The target was a macro domain-containing protein, from a family known for recognizing ADP-ribose. Its site consisted of several loops, including a glycine-rich stretch, and a neighboring helical surface.

Target sequence: MTPKITLHRGDITTDTQADAIVNAANNSLLGGGGVDGAIHRAAGPELLAECRTLNGCATGDAKATGGYQLPATYVIHTVGPVYHDGTRDEAELLASAYRRSIEVAAEIGAARVAFPSISTGVYRYPLAEAAQIAIQTVTAAMAQHPQVIEARFWLFSDQSFEAFDAALTTTADPRDR

The starting design, a helical minibinder of 63 residues: MIEFTEEQLDELWDMADLYLAEHPDDPEKVKITEHVMAYLYSRRNGDYTEEDRKIAISFALKQ

This is the structural model for those sequences.
């Protein structure tokens, strides 16, 4: 069965179709800028209170909380790598963040999962490479967890949307351009 | 009293985030980022401690 991956321009916190939204978090899980800040603002203060009980999250891992005031039932907090030069396992760690998020989604019963672009903001992961890893990893993980029926990527800029669109085209039919 | 602009607050979030990511095994540096993030999280409501604000200012000046 071919996994369903969809691309959306805009703010992930507005997704009314996802059961879980993925937060691009830092290792503390105690809030941040960018999408992390937007998620905490939309969810309300109980999200931070639950996050404090998790005692952080390792790079490449993911942990679930409730969604509180968000439309989504859950937030899946994951930590991608800071990109340096590609020689510090960044690709493996980024893939692990996406894979762990799908595994957690399957464990909590979330069928539709919304994703941001992990590590491509302040962590500086090159966008084209990150998009390829995201699409390839999520495709493979969903094949292993058929209970997860849709991954919904929310992409804030034209540049990120174009990169993910290119990655999706390549992965869907690499032999038939 | 030092007041951060919204742009300066966004930059401070980014700096604290990167600082944490580069020093995850240093408990003193982790504590510093936790204070900075507590200030940044609470500042819009005025619901921050003076300790957190002072640590955030000191952190910002060192960057």
């Amino acid at each position: 069965m071919t996994p369903k991956i969809t691309l959306h321009r805009g703010d992930i916190t507005t997704d009314t179709q996802a059961d879980a939204i993925v937060n691009a978090a830092n290792n503390s899980l105690l809030g941040g800028g960018g999408v992390d800040g937007a998620i905490h603002r939309a969810a309300g203060p109980e999200l931070l209170a639950e996050c404090r009980t998790l005692n952080g999250c390792a790079t490449g891992d993911a942990k679930a909380t409730g969604g509180y005031q968000l439309p989504a039932t859950y937030v899946i907090h994951t930590v991608g790598p800071v990109y340096h030069d590609g020689t510090r396992d960044e690709a493996e760690l980024l893939a692990s963040a996406y894979r762990r998020s799908i595994e957690v989604a399957a464990e909590i019963g979330a069928a539709r999962v919304a994703f941001p672009s992990i590590s491509t903001g302040v962590y500086r992961y090159p966008l084209a490479e990150a998009a390829q890893i995201a699409i390839q990893t999520v495709t493979a993980a969903m094949a292993q967890h058929p209970q997860v029926i849709e991954a919904r990527f929310w992409l804030f800029s034209d540049q990120s949307f174009e990169a993910f669109d290119a990655a999706l085209t390549t992965t869907a039919d690499p032999r038939d351009r | 009293m030092i007041e951060f602009t919204e742009e300066q607050l966004d930059e401070l979030w980014d700096m604290a985030d990167l600082y944490l990511a580069e020093h995850p095994d240093d408990p003193e540096k982790v504590k510093i980022t936790e204070h900075v993030m507590a200030y940044l999280y609470s500042r819009r409501n005025g619901d921050y401690t003076e300790e957190d604000r002072k640590i955030a200012i000191s952190f910002a000046l060192k960057q």

Every verdict on binding, like every structure, came from a prediction and not from a measurement.

In the starting model, the binder's first helix lay along the target's loops. Its Trp13 covered target Gly31 to Gly33, its Asp17 met target Asn26 and Tyr123, and its Leu18 rested against target Val82, Val122 and Tyr123. On the second helix, binder Glu34 touched target Leu30, and binder Tyr41 reached target His40 and Leu48.

The first candidate had glycine in place of Trp13, serine in place of Asp17 and valine in place of Leu18, and the calculation strongly favored it. Gly13 only grazed the target's glycine loop. Ser17 hydrogen-bonded to target Asn26, whereas aspartate had bonded to target Tyr123, and Val18 kept target Val122 and Tyr123 but released Val82. Smaller side chains may have let the helix settle against the exposed loop backbone, although no replacement was tested alone. This became the parent sequence, the basis for further changes.

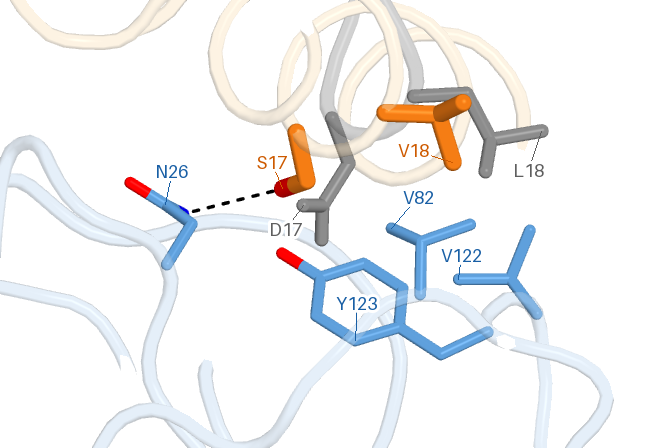
Serine in place of Asp17 and valine in place of Leu18, with old side chains gray, new ones orange, and target Asn26, Val82, Val122 and Tyr123 blue. Here and below, any dashes link polar atoms that lie close in one sampled model; the discussion ignores those that don't recur across predictions.

Leucine in place of Ala38 with phenylalanine in place of Asn45 was disfavored and, like any candidate that did not improve on the parent sequence, was set aside. Neither second-helix position had made steady contact before. Now Leu38 reached target Leu48 and Arg52, and Phe45 reached target Gly44 and Pro45. Added contact was no guarantee of a better prediction.

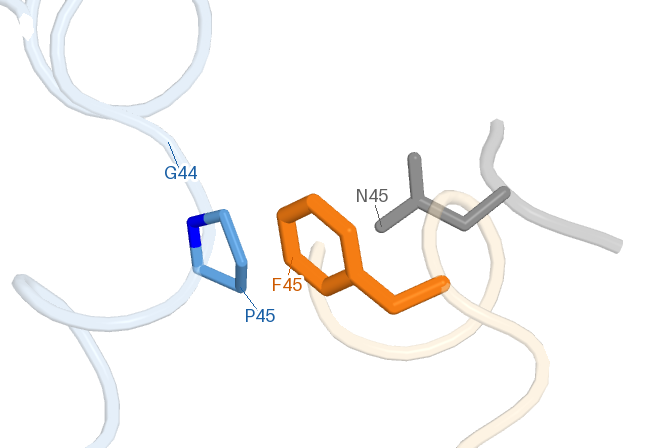
Phenylalanine in place of Asn45, with target Gly44 and Pro45.

Phenylalanine in place of Met37 with glycine in place of Ser42 was strongly disfavored. The ring retained methionine's contacts with target Leu30, Gly31 and Gly32 and added Asn26 and Ser28, while binder Ser17 lost target Tyr123. Position 42 made no steady contact either way, but flexible glycine may have destabilized the second helix.

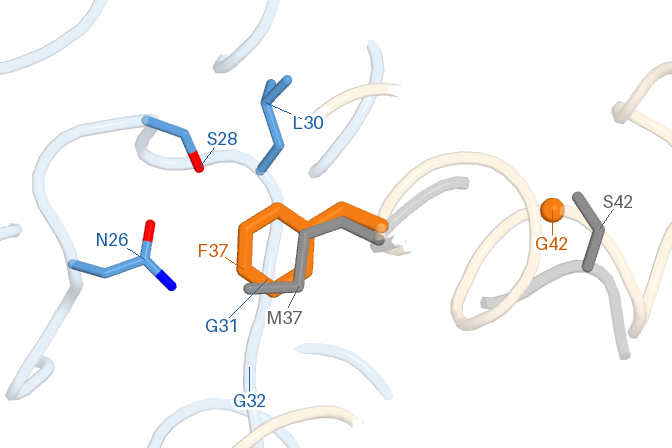
Phenylalanine in place of Met37 and glycine in place of Ser42, with target Asn26, Ser28 and Leu30.

The next candidate, with glutamate in place of Asp10, arginine in place of Glu34 and histidine in place of Met37, was strongly disfavored. Position 10 lost target Gly33, while position 34 stayed against target Leu30. His37 hydrogen-bonded to target Ser28 but left Gly31 and Gly32, so reduced coverage of the glycine loop was a plausible cost.

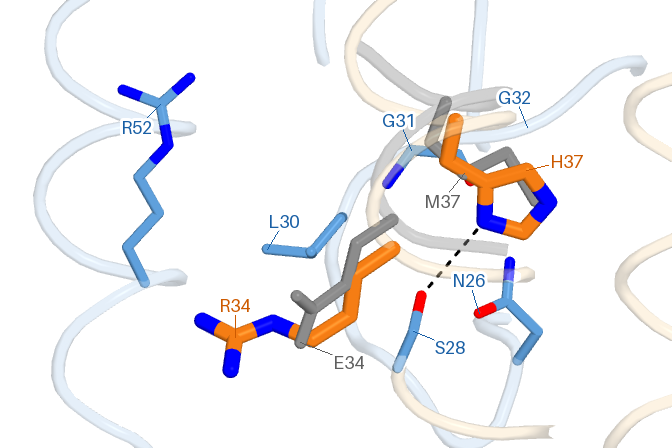
Histidine in place of Met37 and arginine in place of Glu34, with target Ser28, Leu30 and Arg52.

With methionine in place of Glu34 and arginine in place of Tyr41, the design was heavily disfavored. Met34 only brushed target Ser28 and Leu30. Tyrosine had rested on target Pro45 and Leu48, whereas arginine kept only Leu48 and brought a positive charge near target Arg52, probably causing repulsion.

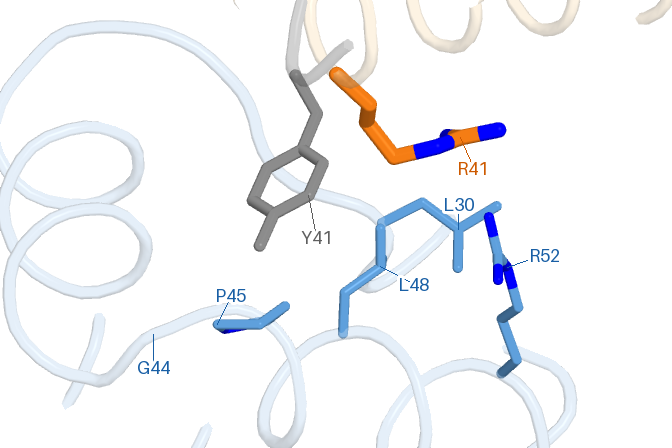
Arginine in place of Tyr41, with target Pro45, Leu48 and Arg52.

Threonine in place of Asp10, glutamine in place of Ser17 and tryptophan in place of Tyr41 were together strongly disfavored. The original residues had engaged the target at Gly33, at Asn26 and Tyr123, and at Pro45 and Leu48, respectively. The candidate could not be placed reliably, leaving no new contacts to interpret.

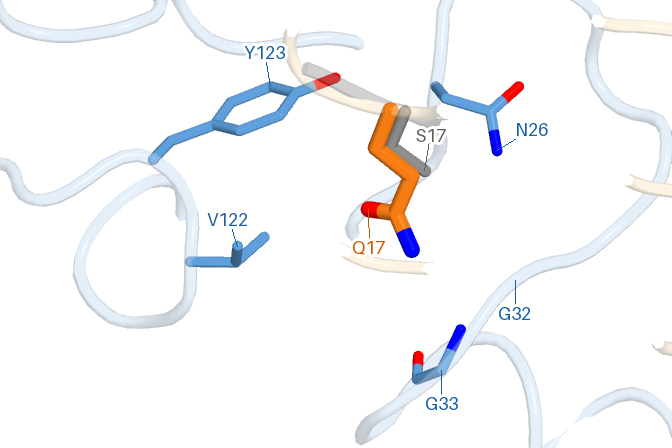
Glutamine in place of Ser17, with target Asn26 and Tyr123.

A candidate with methionine in place of Asp14, valine in place of Ser17 and valine in place of Met37 was also strongly disfavored. Its position was uncertain, so it was unknown whether Met14 kept aspartate's contact with target Val122. Valine lacks serine's hydroxyl for bonding to target Asn26 and methionine's reach toward the glycine loop, and either might have mattered.

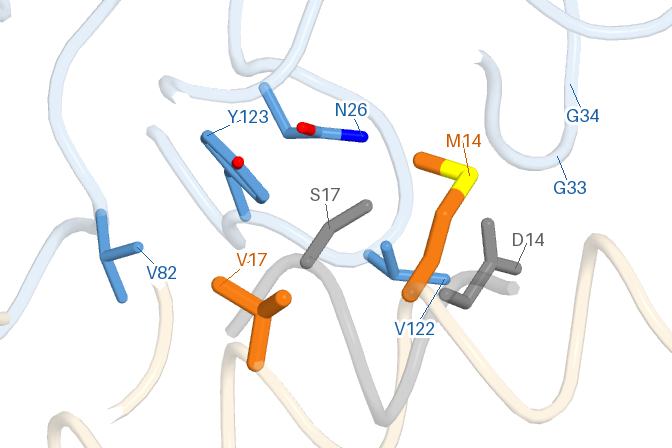
Methionine in place of Asp14 and valine in place of Ser17, with target Asn26, Val122 and Tyr123.

Combining aspartate in place of Ser17, alanine in place of Thr33 and serine in place of Lys62 was sharply disfavored, and no dependable arrangement emerged. Binder Thr33 had only skimmed target Ser28, and Lys62, on the binder's third helix, had no steady contact. Suspicion therefore fell on the charge restored at position 17, although its effect was not isolated.

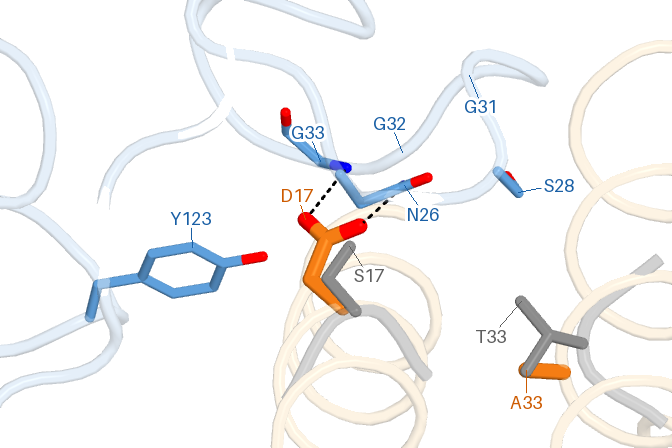
Aspartate in place of Ser17 and alanine in place of Thr33, with target Asn26, Ser28 and Tyr123.

Phenylalanine in place of Asn45, this time alone, was disfavored. The ring again found target Gly44 and Pro45, which asparagine had not engaged. Elsewhere, binder Pro24, Glu34 and Met37 lost target Asn27, Leu30 and Gly32, respectively. Gaining a hold at the edge of the site seemed to loosen the modelled fit along the loops.

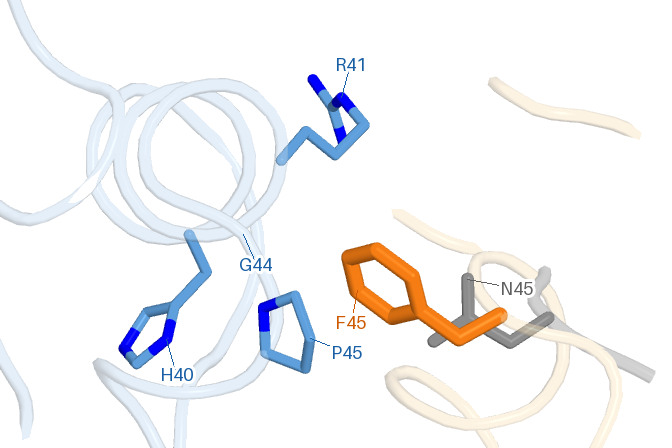
Phenylalanine in place of Asn45, with target His40, Arg41, Gly44 and Pro45.

Given threonine in place of Asp14 and glutamate in place of Tyr41, the calculation strongly disfavored the design. Thr14 kept target Val122 and added Gly33. Glu41 stayed on target Leu48 and exchanged Pro45 for Gly31 and His40, while binder Pro24, Glu34 and Met37 each lost a contact with the target's loops. Partly burying a charge beside leucine may have been costly.

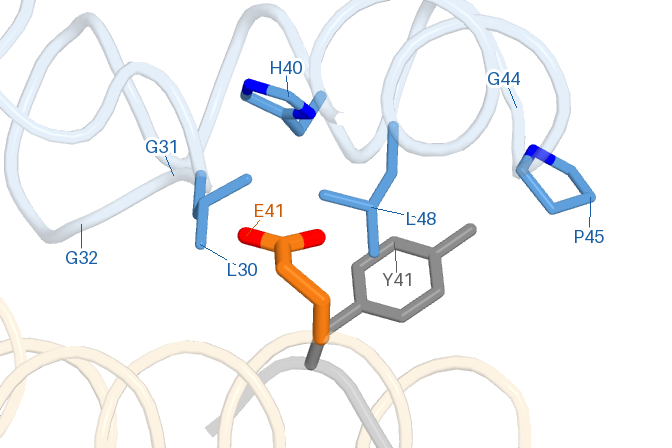
Glutamate in place of Tyr41, with target Gly31, His40, Pro45 and Leu48.

Isoleucine in place of Val18 with leucine in place of Pro24 was disfavored by the calculation. Ile18 kept target Tyr123 but lost Val122. In the binder's loop, Leu24 met target Asn27 as proline had, while binder Met37 slipped off target Gly31 and Gly32. The altered shape at position 18 or the loss of proline's rigidity could have disturbed the fit.

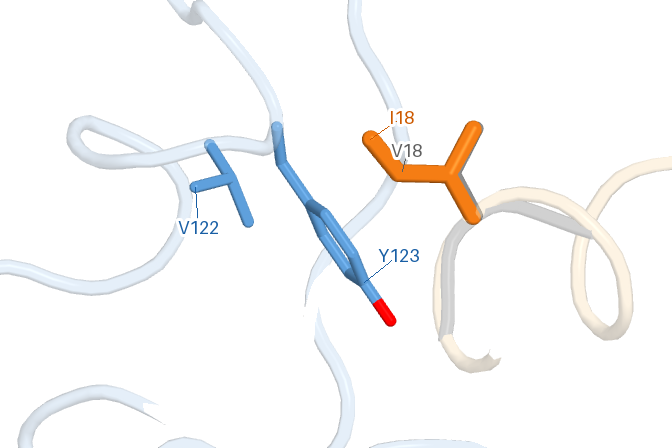
Isoleucine in place of Val18, with target Val122 and Tyr123.

A candidate carrying phenylalanine in place of Val18 and glutamine in place of Ala21 was disfavored. Phe18 retained target Val122 but traded Tyr123 for Val82 and Arg124. Where alanine had made only glancing contact, Gln21 rested on target Val82 and Tyr123 and hydrogen-bonded to Thr59 and the backbone of Gly80. Binder Glu34 and Met37 both left target Leu30, however, so gains on one helix apparently came at the other's expense.

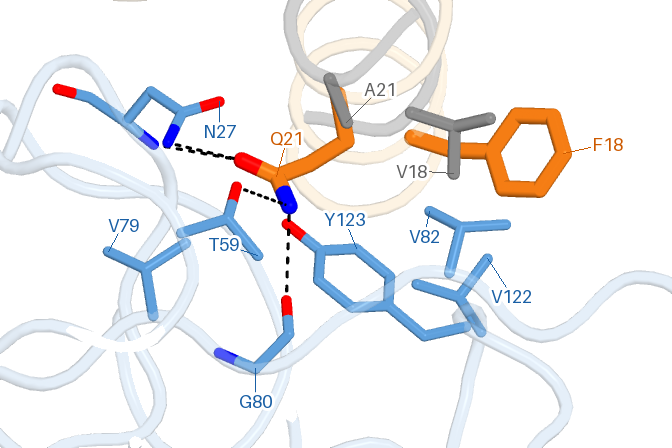
Glutamine in place of Ala21 and phenylalanine in place of Val18, with target Thr59, Gly80, Val82, Val122 and Tyr123.

Phenylalanine in place of Met37 with valine in place of Leu40 was favored, and both entered the parent sequence. The ring again extended methionine's footprint to target Asn26 and Ser28, its flat face perhaps suiting a loop with so much exposed backbone. Val40 lightly touched target Gly32, where leucine had made no lasting contact. Because the same phenylalanine had been strongly disfavored alongside Gly42, the accompanying replacement evidently mattered: the glycine may have hurt, the valine may have helped, or both.

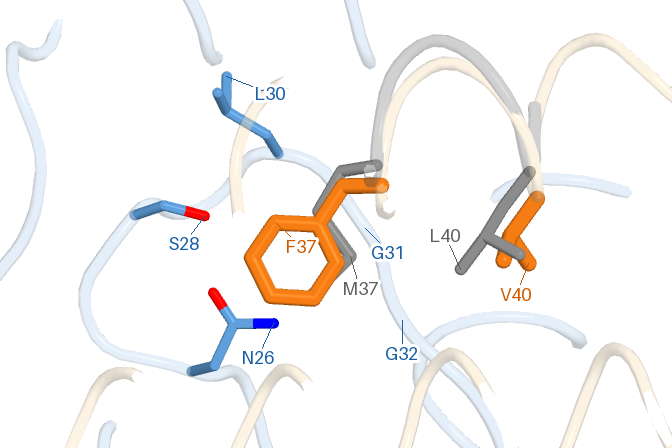
Phenylalanine in place of Met37 and valine in place of Leu40, with target Asn26, Ser28, Leu30, Gly31 and Gly32.

Alanine in place of Asp10, on its own, was strongly disfavored. In the new parent sequence, this aspartate lay against target Gly33 and formed a salt bridge with target Arg41. Alanine did neither, and the binder shifted, with its Ser17 and Val18 losing loop contacts as its Tyr41 moved onto the glycine loop. The aspartate appeared to help hold the first helix in position.

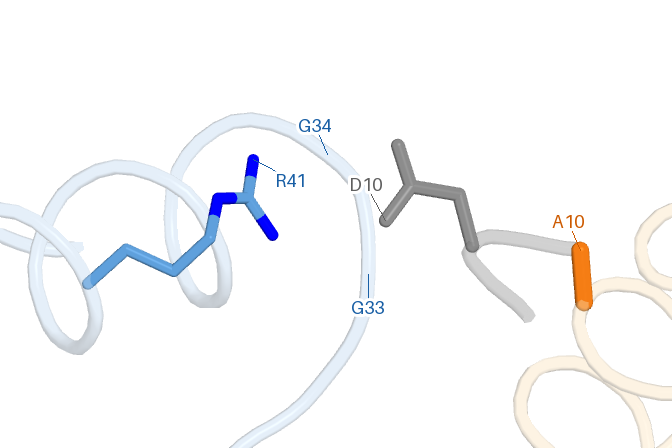
Alanine in place of Asp10, with target Gly33, Gly34 and Arg41.

With threonine in place of Tyr41 as the only change, the candidate was favored and became the parent sequence. Threonine preserved tyrosine's contacts with target His40 and Leu48 and added a hydrogen bond to the backbone of target Leu30. A short, uncharged side chain probably suited this spot because it could put a hydroxyl beside the loop while still touching the target's helices.

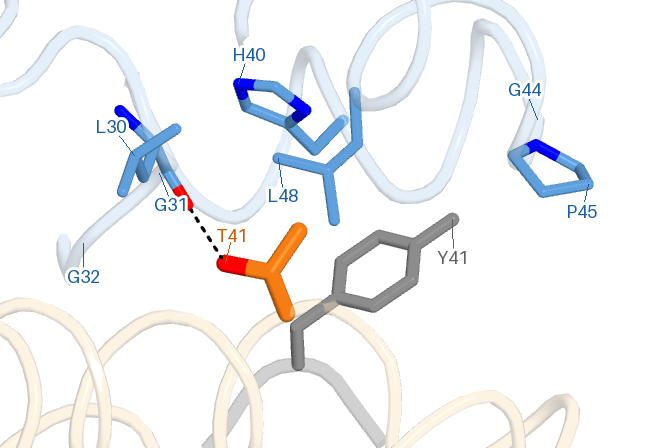
Threonine in place of Tyr41, with target Leu30, His40 and Leu48.

Tyrosine in place of Thr41 with isoleucine in place of Leu61 was disfavored. The restored tyrosine touched target Leu48 but gave up His40 and the bond to Leu30. Position 61, on the binder's third helix, stayed out of the interface with either residue, so the reversal at position 41 was the likelier cause.

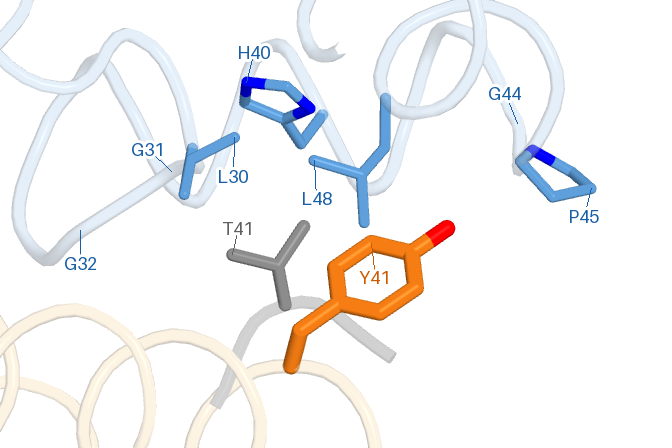
Tyrosine in place of Thr41, with target Leu30, His40 and Leu48.

Leucine in place of Asp14 with tryptophan in place of Val18 was neither favored nor disfavored, and the parent sequence was kept. Leu14 touched target Gly33 and Val122 just as aspartate had. Trp18 kept target Val122 and exchanged Tyr123 for Val82. Binder Leu20 gained target Asn26 and binder Glu22 bonded to target His84, while binder Ser17 lost target Tyr123. Gains and losses may have roughly cancelled.

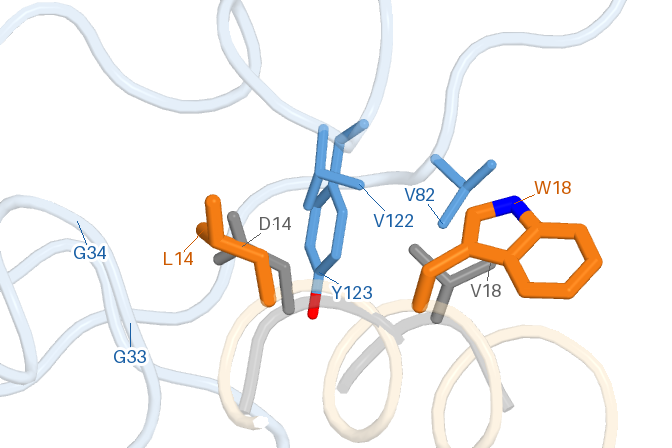
Leucine in place of Asp14 and tryptophan in place of Val18, with target Gly33, Val82, Val122 and Tyr123.

Tyrosine in place of Gly13, histidine in place of Phe37 and aspartate in place of Arg44 gave a heavily disfavored candidate with no trustworthy placement. Binder Arg44 had sat against the like-charged target Arg41, so aspartate might have been expected to help. Tyrosine, however, may have crowded target Gly32 and Gly33, which glycine had just grazed, and histidine may have covered the loop less well than phenylalanine. These effects could not be separated.

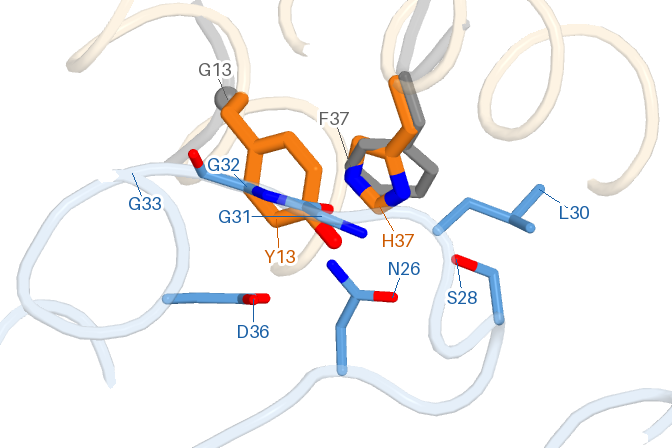
Histidine in place of Phe37 and tyrosine in place of Gly13, laid onto the parent's pose, with target Asn26, Ser28, Leu30 and Gly31 to Gly33.

Alanine in place of Asp10, leucine in place of Ala21 and glutamate in place of Ala38 were together disfavored. Ala10 retained only a faint contact with target Gly33. At the other two positions, light contacts became substantial: Leu21 rested on target Val82 and Tyr123, and Glu38 formed a salt bridge with target Arg52. The setback was milder than with Ala10 alone, which suggested partial compensation, although the parent sequence had also changed in between.

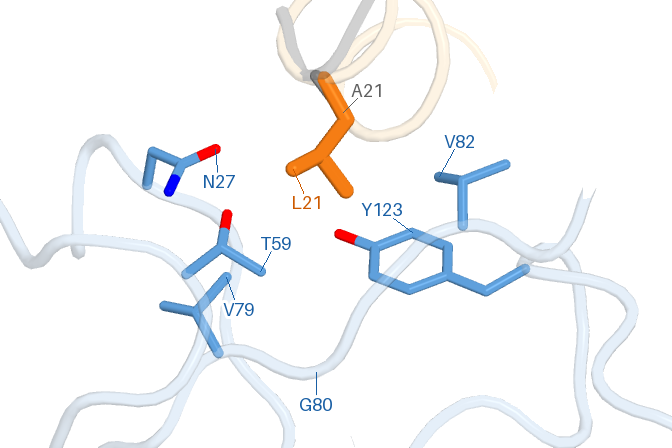
Leucine in place of Ala21, with target Asn27, Val82 and Tyr123.

The best design overall was the parent sequence that arose with threonine in place of Tyr41. It differed from the start by Gly13, Ser17, Val18, Phe37, Val40 and Thr41. The calculation strongly favored it over the starting design and predicted its interface with confidence.

Final sequence: MIEFTEEQLDELGDMASVYLAEHPDDPEKVKITEHVFAYVTSRRNGDYTEEDRKIAISFALKQ

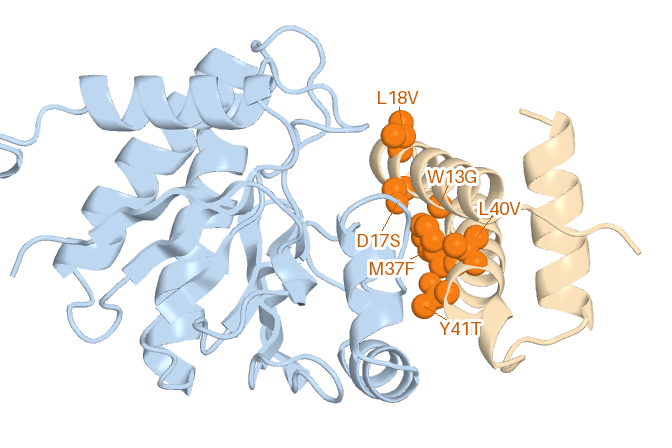
The whole final complex, with the target pale blue, the binder pale orange, and side chains that differ from the start as orange spheres.

On the binder's first helix, the predictions favored compact side chains against the target's loops: glycine at position 13 over the glycine-rich stretch, serine at 17 bonding to target Asn26, and valine at 18 against target Val122 and Tyr123. These three arrived together and shared the credit. Aspartate at position 10, near target Gly33 and Arg41, had more direct support, although its salt bridge did not appear in every model. Positions 14 and 18 allowed some freedom, since leucine and tryptophan were tolerated as a pair.

On the second helix, the predictions favored phenylalanine at position 37 spread across the loop around target Leu30, accompanied by valine at 40, and threonine at 41 bonding to that leucine's backbone while touching target His40 and Leu48. Binder Glu34 also stayed against target Leu30. The choices to avoid were alanine at 10 and phenylalanine at 45, each disfavored alone, and, on evidence from combined replacements, large rings at 13, departures from serine at 17, histidine or valine at 37, charges at 41 and glycine at 42. New contacts at the rim of the site were generally disfavored when they cost contacts with the central loops.